What a nanobody needs to hold the CinA surface

The binder in this lesson, a nanobody, covers a surface of the CinA molybdopterin binding motif that is greasy in the middle and polar at its edges. The greasy part is built around Tyr64, Ala65, Leu67 and Leu68 of the target. To one side lie Asn53, Glu54 and Met57; to the other, a run of small loop residues from Gly71 to Val73, the glycine-rich stretch around Gly105, and the positive charges of Lys110 and Arg136. Everything here, structures and outcomes alike, is computed rather than measured, and real binding may differ.

The target reads: MPIIEQTLGKLLLEHKLTIGTVESATGGLTAARIISVPGASVYCMGGIIAYHNEIKMSLAGVNYATLLAYGAVSSQVAEQMATGGRKALGVDICLSDTGIAGPDGGTEDKPVGLYYIGLATPKGIWNRKFVFKGERNQTREAAVIASLEWVVEILSR

The starting binder reads: QVQLQESGGGLVQAGGSLRLSCAASAALSLFSIVGWYRQAPGKERAAAAAALRSGRTDAADSVKGRFTISRDNAKNTVYLQMNSLKPEDTAVYYCAAQSDSDEDTNYWGQGTQVTVSS

In silico complex, binder last:
Amino acid sequence: MPIIEQTLGKLLLEHKLTIGTVESATGGLTAARIISVPGASVYCMGGIIAYHNEIKMSLAGVNYATLLAYGAVSSQVAEQMATGGRKALGVDICLSDTGIAGPDGGTEDKPVGLYYIGLATPKGIWNRKFVFKGERNQTREAAVIASLEWVVEILSR
Amino acid sequence: QVQLQESGGGLVQAGGSLRLSCAASAALSLFSIVGWYRQAPGKERAAAAAALRSGRTDAADSVKGRFTISRDNAKNTVYLQMNSLKPEDTAVYYCAAQSDSDEDTNYWGQGTQVTVSS
Repeated sequence: MPIIEQTLGKLLLEHKLTIGTVESATGGLTAARIISVPGASVYCMGGIIAYHNEIKMSLAGVNYATLLAYGAVSSQVAEQMATGGRKALGVDICLSDTGIAGPDGGTEDKPVGLYYIGLATPKGIWNRKFVFKGERNQTREAAVIASLEWVVEILSR
Repeated sequence: QVQLQESGGGLVQAGGSLRLSCAASAALSLFSIVGWYRQAPGKERAAAAAALRSGRTDAADSVKGRFTISRDNAKNTVYLQMNSLKPEDTAVYYCAAQSDSDEDTNYWGQGTQVTVSS
């Protein structure tokens, strides 16, 4: 079975598109997975680890009003991280994530394992919501895979 | 559980000033953002001003230059200095705070009424 990051790299090369990330709960694992493919410097420009809210604002352009209204783990913040990252990194495609990896935290409305993944492209801005099961690093890995799968899905149409 | 308590609202004539206070039951350093929202009659709640942990501040365009947010970490209190008040500033003002905790929790005060008469 092809490794998702290899499939992604092939598609990015074929479409002549660049990619970057703005990562919170995944902590840079998405960018690390992308660049694990030899030759990825052609299409992967890099990423921002926006772990604290202040970094989400200063480097990824997230609005303070959005953080105060919806919290950091929200569709709205995921979309702003992706939009701001696309601009800041100068890329065609930007993935973002914000989530509650656990084991502590979470509420009834925002359970442990809740992630929002953002995606910004020249065609628009979207988000996807997931509630992954598993331990802290398992949910972070699941979010990485879901992020890369989403871009592969879009580019395979 | 963190509590936020507003005070300092009231009636003021246009052109006047008010200073709102928001006392927090926890250290302000626990919050990445503290700020003020307002809700005018018949309108949705909208952001007015915020202060970041770093000391950076931001304000809505409609109040820039007139409203100044500040914080006193020793007293766990956030202030909103409101100058050159206009009737359109009439609203209930809510203190809000956002933490970076794994719970992703927003905190809201109960609100204080500000009424600006012509």

Residues are counted straight along each chain, not by an antibody numbering scheme. In the starting model, the binder's first loop sets Ser32 against target Asn53 and Ile33 against the greasy centre. The second loop places Ala50 and Asp58 on Tyr64, and Leu52 on Glu54 and Met57. The third loop rests Gln98 on Leu68 and Gly71, while its Asp104 hydrogen-bonds to the backbone of Ala72 and Val73 and forms a salt bridge with Lys110. This design is the first current lead.

Problem: Would A50G/D58N, two substitutions in the second loop, leave the binder binding the target any differently from the current lead?

Solution: Yes, more weakly, by prediction. In the lead, Ala50 and Asp58 both rest on target Tyr64. The model finds no settled placement for their replacements, so the new contacts can't be read. Glycine has no side chain to offer the tyrosine ring, which may be part of the loss, but the two changes came together and neither can be blamed alone. The lead stays.

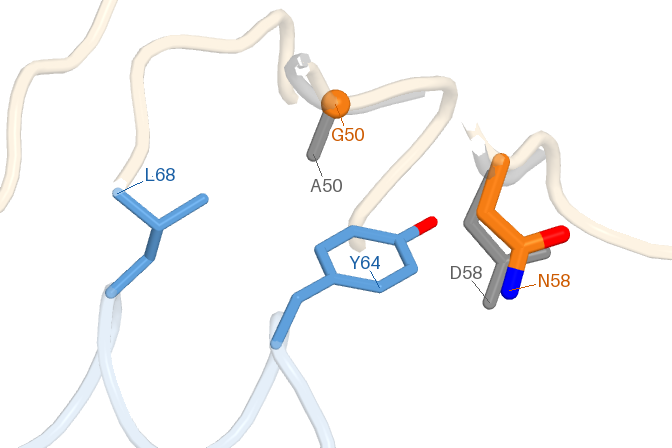
Close-up of A50G and D58N, laid onto the earlier design's pose, with the old side chains gray, the new ones orange, and target residues Tyr64 and Leu68 blue. Here and below, any dashes link polar atoms that lie close in one sampled model; the description keeps to bonds found in a majority of the models.

Problem: True or false: L52P/R53T, also in the second loop, would boost the binder's affinity for the target.

Solution: False; predicted affinity goes down, and by a large margin. Leu52 had been lying against target Glu54 and Met57, while Arg53 only grazed His52 and Glu54. Neither new residue is placed with confidence. Proline is smaller and stiffer than leucine, so it probably serves Met57 less well, though the threonine may share the blame. The lead is unchanged.

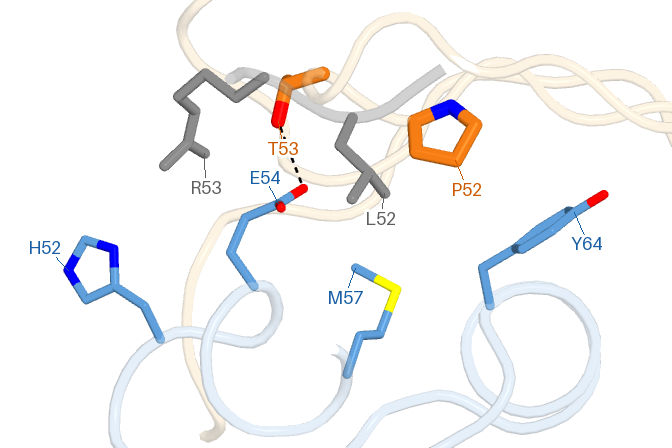
Close-up of L52P and R53T, with target residues His52, Glu54, Met57 and Tyr64.

Problem: In terms of binding, is the A97L variant, altered at the base of the third loop, an improvement or a regression over the current lead?

Solution: A regression, the model predicts. Ala97 touches target Leu68 only lightly, and one might expect a larger greasy residue to do more there. The modelled position of Leu97 is too uncertain to show what happens instead. Perhaps the extra bulk is hard to fit at this spot. The lead carries on as before.

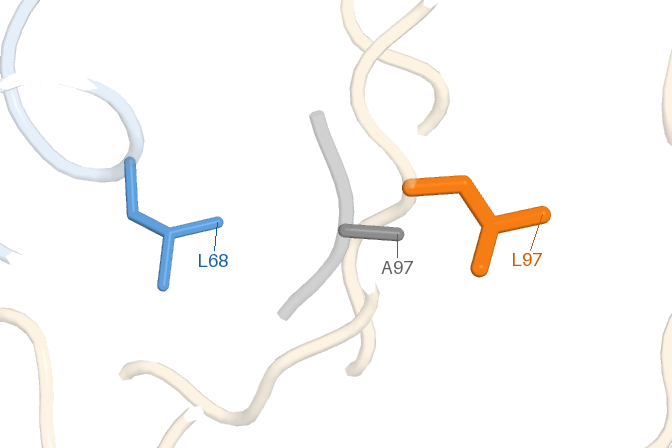
Close-up of A97L, with target residue Leu68.

Problem: What does D100P/D102G, a pair of substitutions in the third loop, do to the strength of the complex?

Solution: It weakens it greatly, according to the prediction. Asp100 had a slight contact with target His52, and Asp102 had slight contacts with Ile100, Asp104, Gly105 and Gly106 of the target. No reliable contacts can be assigned to Pro100 or Gly102. Both changes remove a negative charge, a likely cost beside a surface that carries positive ones. The pair can't be separated here, and the lead stands.

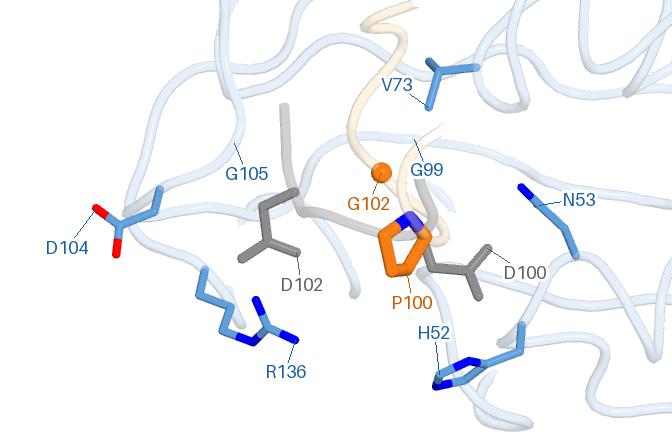
Close-up of D100P and D102G, with target residues His52, Asn53, Val73, Gly99, Asp104, Gly105 and Arg136.

Problem: If you tried D100F alone in the binder, what outcome for binding would you anticipate?

Solution: A decline is predicted. This time position 100 is tested by itself. The aspartate's light touch on target His52 gives way to a phenylalanine that the model can't place firmly. A bulky, uncharged ring is a poor stand-in for a small acid, and that may be the reason. The substitution is dropped.

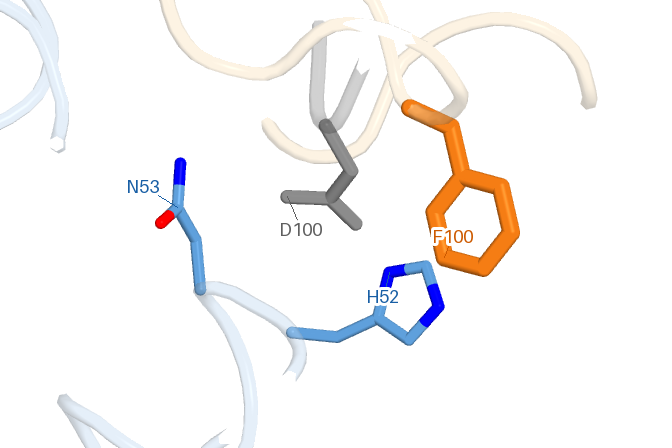
Close-up of D100F, with target residues His52 and Asn53.

Problem: Does R56L, in the second loop, impair binding of this binder to the target?

Solution: Yes, binding is predicted to be impaired. Arg56 sits lightly against target Glu54, its opposite in charge. Leucine can't offer that attraction, which plausibly explains the loss, although its own position is unclear in the model. The current lead is still the starting design.

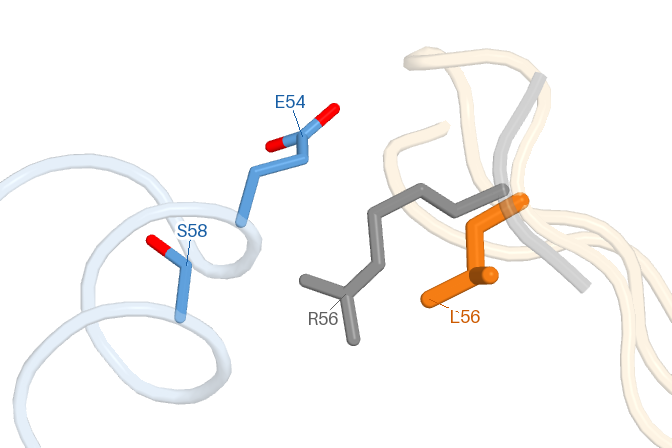
Close-up of R56L, with target residues Glu54 and Ser58.

Problem: Would D58K/D102E, one substitution in the second loop and one in the third, leave the binder binding the target any differently from the current lead?

Solution: Yes, more strongly, by prediction. Lys58 still lies against target Tyr64, as Asp58 did. Glu102 now forms a salt bridge with target Arg136, where Asp102 made only light contacts nearby. Elsewhere, the binder's Arg56 gains a salt bridge with Glu54. Glutamate keeps aspartate's charge on a longer side chain, which probably helps it reach the arginine. The credit can't be divided between the two changes. Both are carried forward, and this design becomes the current lead.

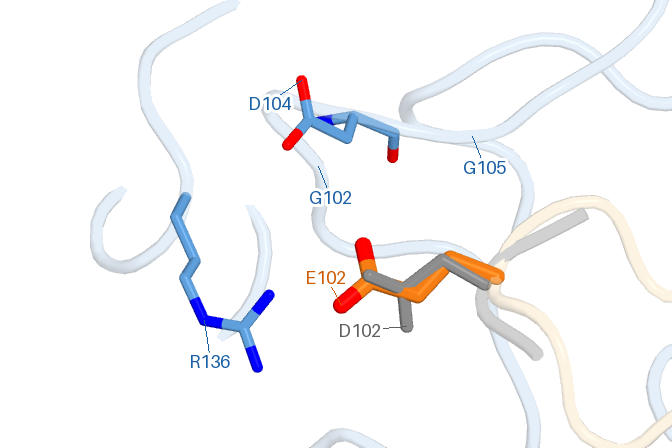
Close-up of D102E, with target residues Gly102, Asp104, Gly105 and Arg136.

Problem: True or false: G35R/E102D, which alters the end of the first loop and returns position 102 to aspartate, would boost the binder's affinity for the target.

Solution: False; predicted affinity goes down, and steeply. Gly35 just brushes target Leu68, and Glu102 holds the salt bridge with Arg136. Neither replacement has a trustworthy placement. A large, charged arginine is an unlikely match for a leucine, and the shorter acid may lose its partner, but the test doesn't tell these apart. The lead keeps Gly35 and Glu102.

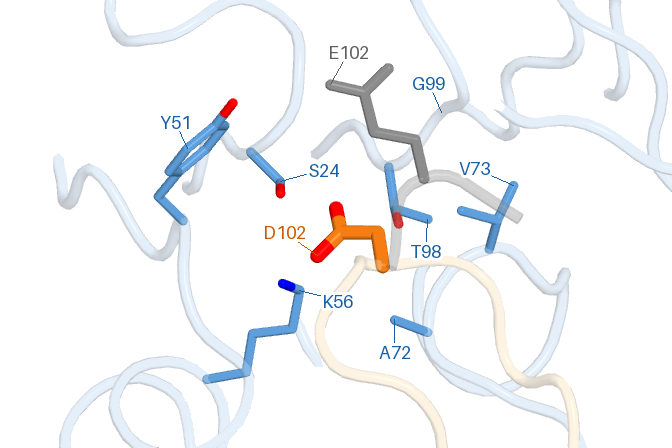
Close-up of E102D, laid onto the earlier design's pose, with target residues Ser24, Tyr51, Lys56, Ala72, Val73, Thr98 and Gly99.

Problem: In terms of binding, is the E103L/D104Y variant, changed at two neighbouring positions in the third loop, an improvement or a regression over the current lead?

Solution: A regression, as modelled. Leu103 still lies on target Gly105, much as Glu103 did. Tyr104, however, moves to Ile100 and gives up Asp104's hydrogen bonds to the backbone of Ala72 and Val73, along with its salt bridge to Lys110. The bridge between Arg56 and target Glu54 goes too, while Ala96 gains a contact with Leu68. Tyrosine has no negative charge for Lys110, a likely part of the cost. The lead is kept.

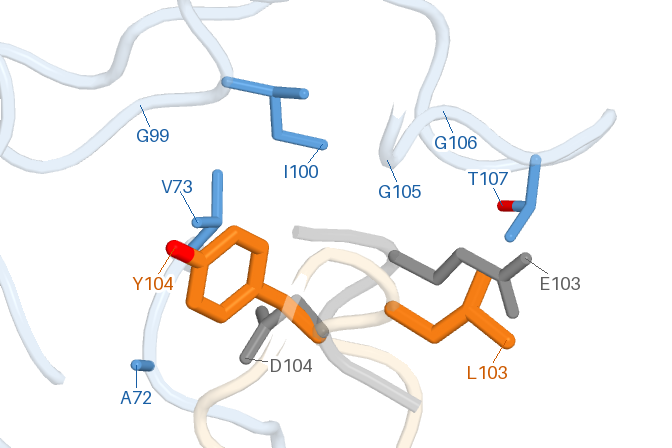
Close-up of E103L and D104Y, with target residues Ala72, Val73, Gly99, Ile100, Gly105, Gly106 and Thr107.

Problem: What does A50F/E103G, one substitution in the second loop and one in the third, do to the strength of the complex?

Solution: It is predicted to weaken it. Yet Phe50 covers both Tyr64 and Leu68 of the target, where Ala50 covered only Tyr64. Gln98 and Asn106 also gain hydrogen bonds to the backbone of Leu67 and Leu68. Against that, Gly103 merely grazes Gly105, and Gln98 leaves Gly71. These contacts don't explain the result convincingly; more of them is not always better. Neither change is adopted.

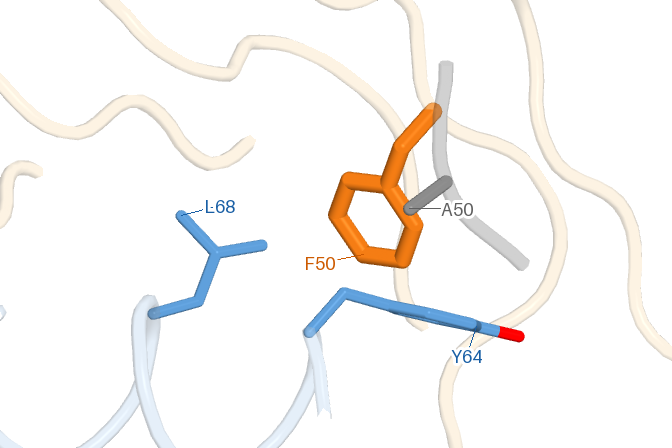
Close-up of A50F, with target residues Tyr64 and Leu68.

Problem: If you tried A96V/T105R, at opposite ends of the third loop, what outcome for binding would you anticipate?

Solution: An improvement is predicted. Val96 now sits firmly against target Leu68, which Ala96 only skimmed. Arg105 touches Thr107 as lightly as Thr105 did. Asn106 gains a hydrogen bond to the backbone of Leu68, while Tyr37 loses its packing on Ala65 and Gln98 its packing on Gly71. Valine's larger greasy surface probably suits Leu68, though the share owed to Arg105 is unknown. Both substitutions join the current lead.

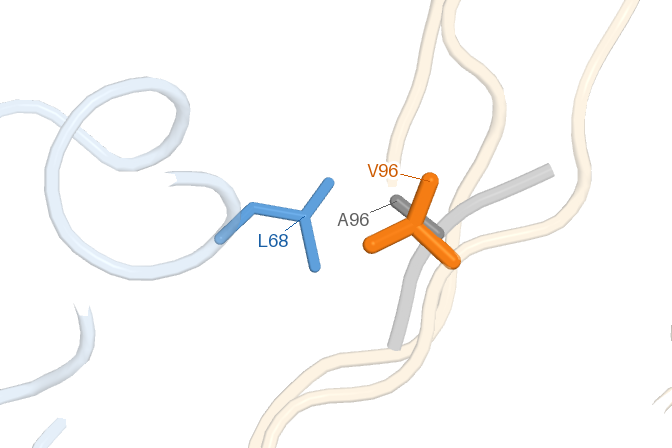
Close-up of A96V, with target residue Leu68.

Problem: Does D104M, a single substitution in the third loop, impair binding of this binder to the target?

Solution: Yes, predicted binding is badly impaired. Met104 lies against target Val73 and Ile100, but the hydrogen bonds to the backbone of Ala72 and Val73 vanish, as does the salt bridge with Lys110. Glu102 also loses a backbone-to-backbone hydrogen bond with Gly106, though Gln98 regains Gly71. Here position 104 stands alone: greasy contact apparently can't replace the acid's charge and polarity. Asp104 remains in the lead.

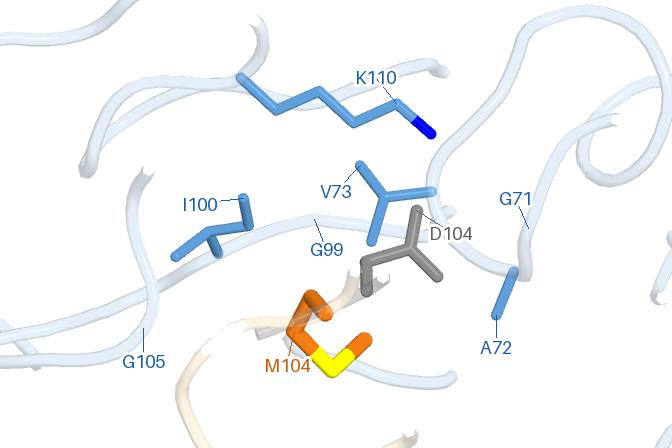
Close-up of D104M, with target residues Gly71, Ala72, Val73, Gly99, Ile100, Gly105 and Lys110.

Problem: Would Q98L, a single substitution in the third loop, leave the binder binding the target any differently from the current lead?

Solution: Yes, more strongly, the model predicts. Gln98 had been resting on target Leu68; Leu98 settles on Leu67 and Gly71 instead, and the binder's Tyr37 regains its packing on Ala65. A greasy side chain is probably a better companion than a polar one for this part of the surface. With nothing else altered, the gain belongs to this substitution, and Leu98 enters the current lead.

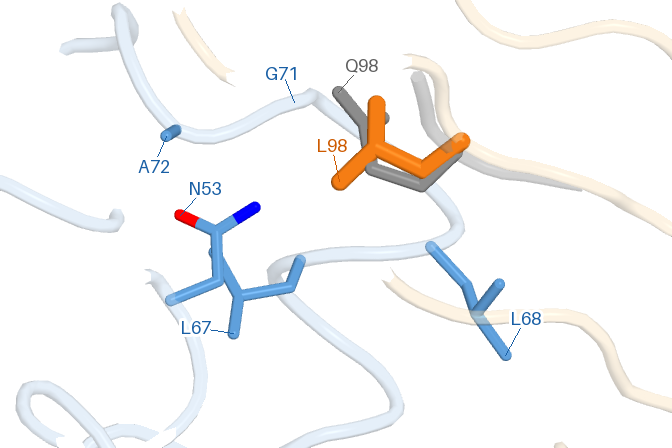
Close-up of Q98L, with target residues Asn53, Leu67, Leu68, Gly71 and Ala72.

Problem: True or false: K58R/D104K, in the second and third loops, would boost the binder's affinity for the target.

Solution: False; predicted affinity falls sharply. Arg58 still lies on target Tyr64, as Lys58 did. Lys104 only brushes Gly105, and all of Asp104's bonds to Ala72, Val73 and Lys110 are gone. Glu102 loses both Arg136 and Gly106, and Ala60 loses its backbone hydrogen bond to Tyr64; a new hydrogen bond from Asp100 to Asn53 is the one gain. Placing a positive charge where Lys110 had a negative partner likely causes repulsion. The lead is untouched.

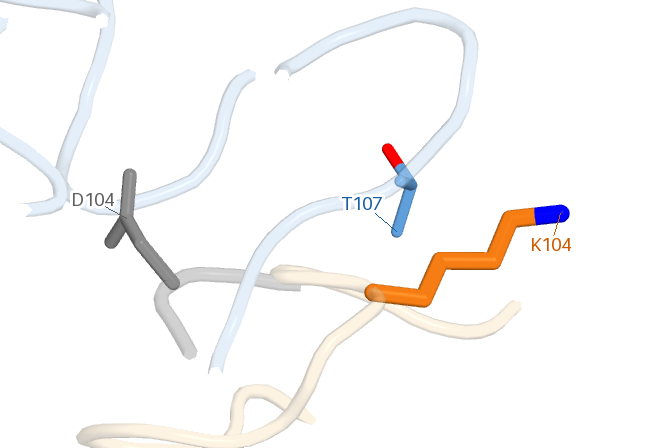
Close-up of D104K, with the old binder laid onto the new pose, and target residue Thr107.

Problem: In terms of binding, is the L98G/R105N variant, with two substitutions in the third loop, an improvement or a regression over the current lead?

Solution: A regression, by prediction. Gly98 keeps no steady contact with the target, so Leu98's hold on Leu67 and Gly71 is lost. Asn105 grazes Gly106 and Thr107, where Arg105 had packed against Thr107. Nearby, Ile33 exchanges Met57 and Leu67 for Tyr64, Tyr37 shifts from Ala65 to Ala69, and Glu102 gains a hydrogen bond to Tyr51. Losing the greasy side chain at 98 is a likely cause, but Asn105 may contribute. The lead holds.

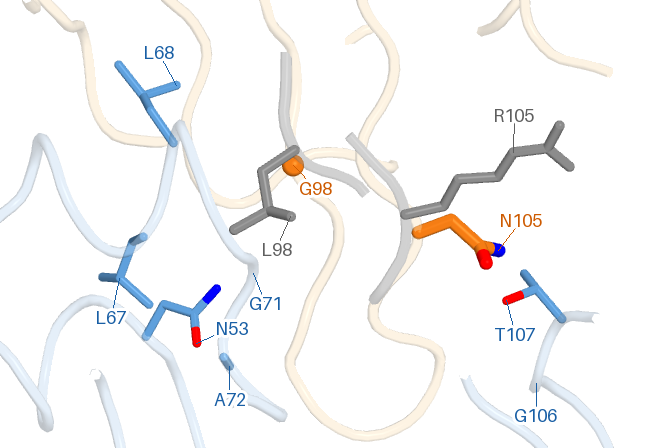
Close-up of L98G and R105N, with target residues Asn53, Leu67, Leu68, Gly71, Ala72, Gly106 and Thr107.

Problem: What does G35L/D104V, in the first and third loops, do to the strength of the complex?

Solution: It weakens it severely, in the model's estimate. Gly35 had only a faint contact with target Leu68, while Asp104 was bound to Ala72, Val73 and Lys110. The new side chains have no dependable placement. Valine, being uncharged, can't form the salt bridge with Lys110, which probably matters, but the effect of Leu35 is not separated out. Both substitutions are set aside.

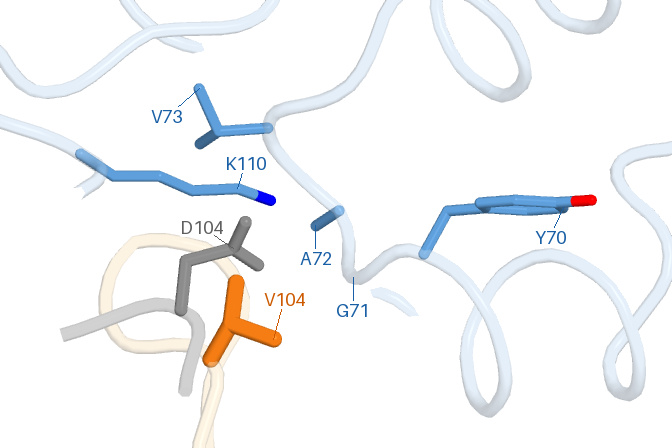
Close-up of D104V, with target residues Tyr70, Gly71, Ala72, Val73 and Lys110.

Problem: If you tried E103Q/D104V, side by side in the third loop, what outcome for binding would you anticipate?

Solution: A decline is predicted. Gln103 does find new partners: it hydrogen-bonds to target Asn53, packs there and on Ala72, and pairs backbone to backbone with Ala72. Val104 lies on Val73, Ile100 and Lys110, but without Asp104's hydrogen bonds or salt bridge, and Glu102 loses its backbone link to Gly106. The new contacts apparently don't make up for the missing acid. The lead is retained.

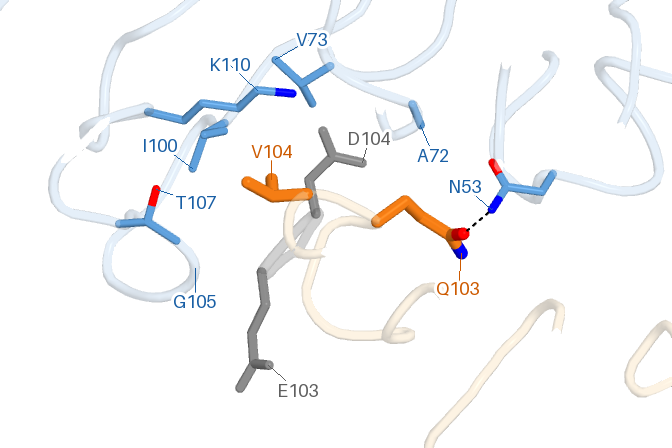
Close-up of E103Q and D104V, with target residues Asn53, Ala72, Val73, Ile100, Gly105, Thr107 and Lys110.

The best design overall is therefore the one reached with Q98L, which carries D58K, A96V, Q98L, D102E and T105R together. It is predicted to bind far more strongly than the starting design, through an interface modelled with confidence.

The final binder reads: QVQLQESGGGLVQAGGSLRLSCAASAALSLFSIVGWYRQAPGKERAAAAAALRSGRTKAADSVKGRFTISRDNAKNTVYLQMNSLKPEDTAVYYCVALSDSEEDRNYWGQGTQVTVSS

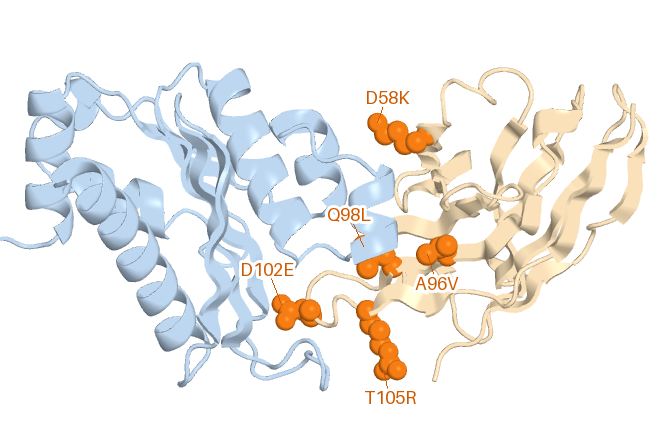
The whole final complex, with the target pale blue, the binder pale orange, and the side chains that differ from the start shown as orange spheres.

What, then, does this target want from a binder? The predictions favor an acid at position 104 above all. Aspartate there serves the backbone of Ala72 and Val73 and the charge of Lys110, and tyrosine, methionine, lysine and valine all fare worse, methionine even when tried alone. At position 102 they favor glutamate, which can pair with Arg136, though it was never tested by itself. Toward Leu67, Leu68 and Gly71, they favor greasy side chains: leucine at 98 with good support, and valine at 96 with less certainty, since it arrived with Arg105. Bulk is not welcome everywhere, as leucine at 97 shows.

In the second loop, Leu52 and Arg56 are best left alone, and Ala50 seems better than glycine or phenylalanine, though both came with other changes. Lysine at 58 is a reasonable choice against Tyr64, again without separate proof. Asp100 is worth keeping, as is Glu103 more tentatively, and large residues at 35 look risky. Above all, avoid trading the acid at 104 for greasy contact or a positive charge.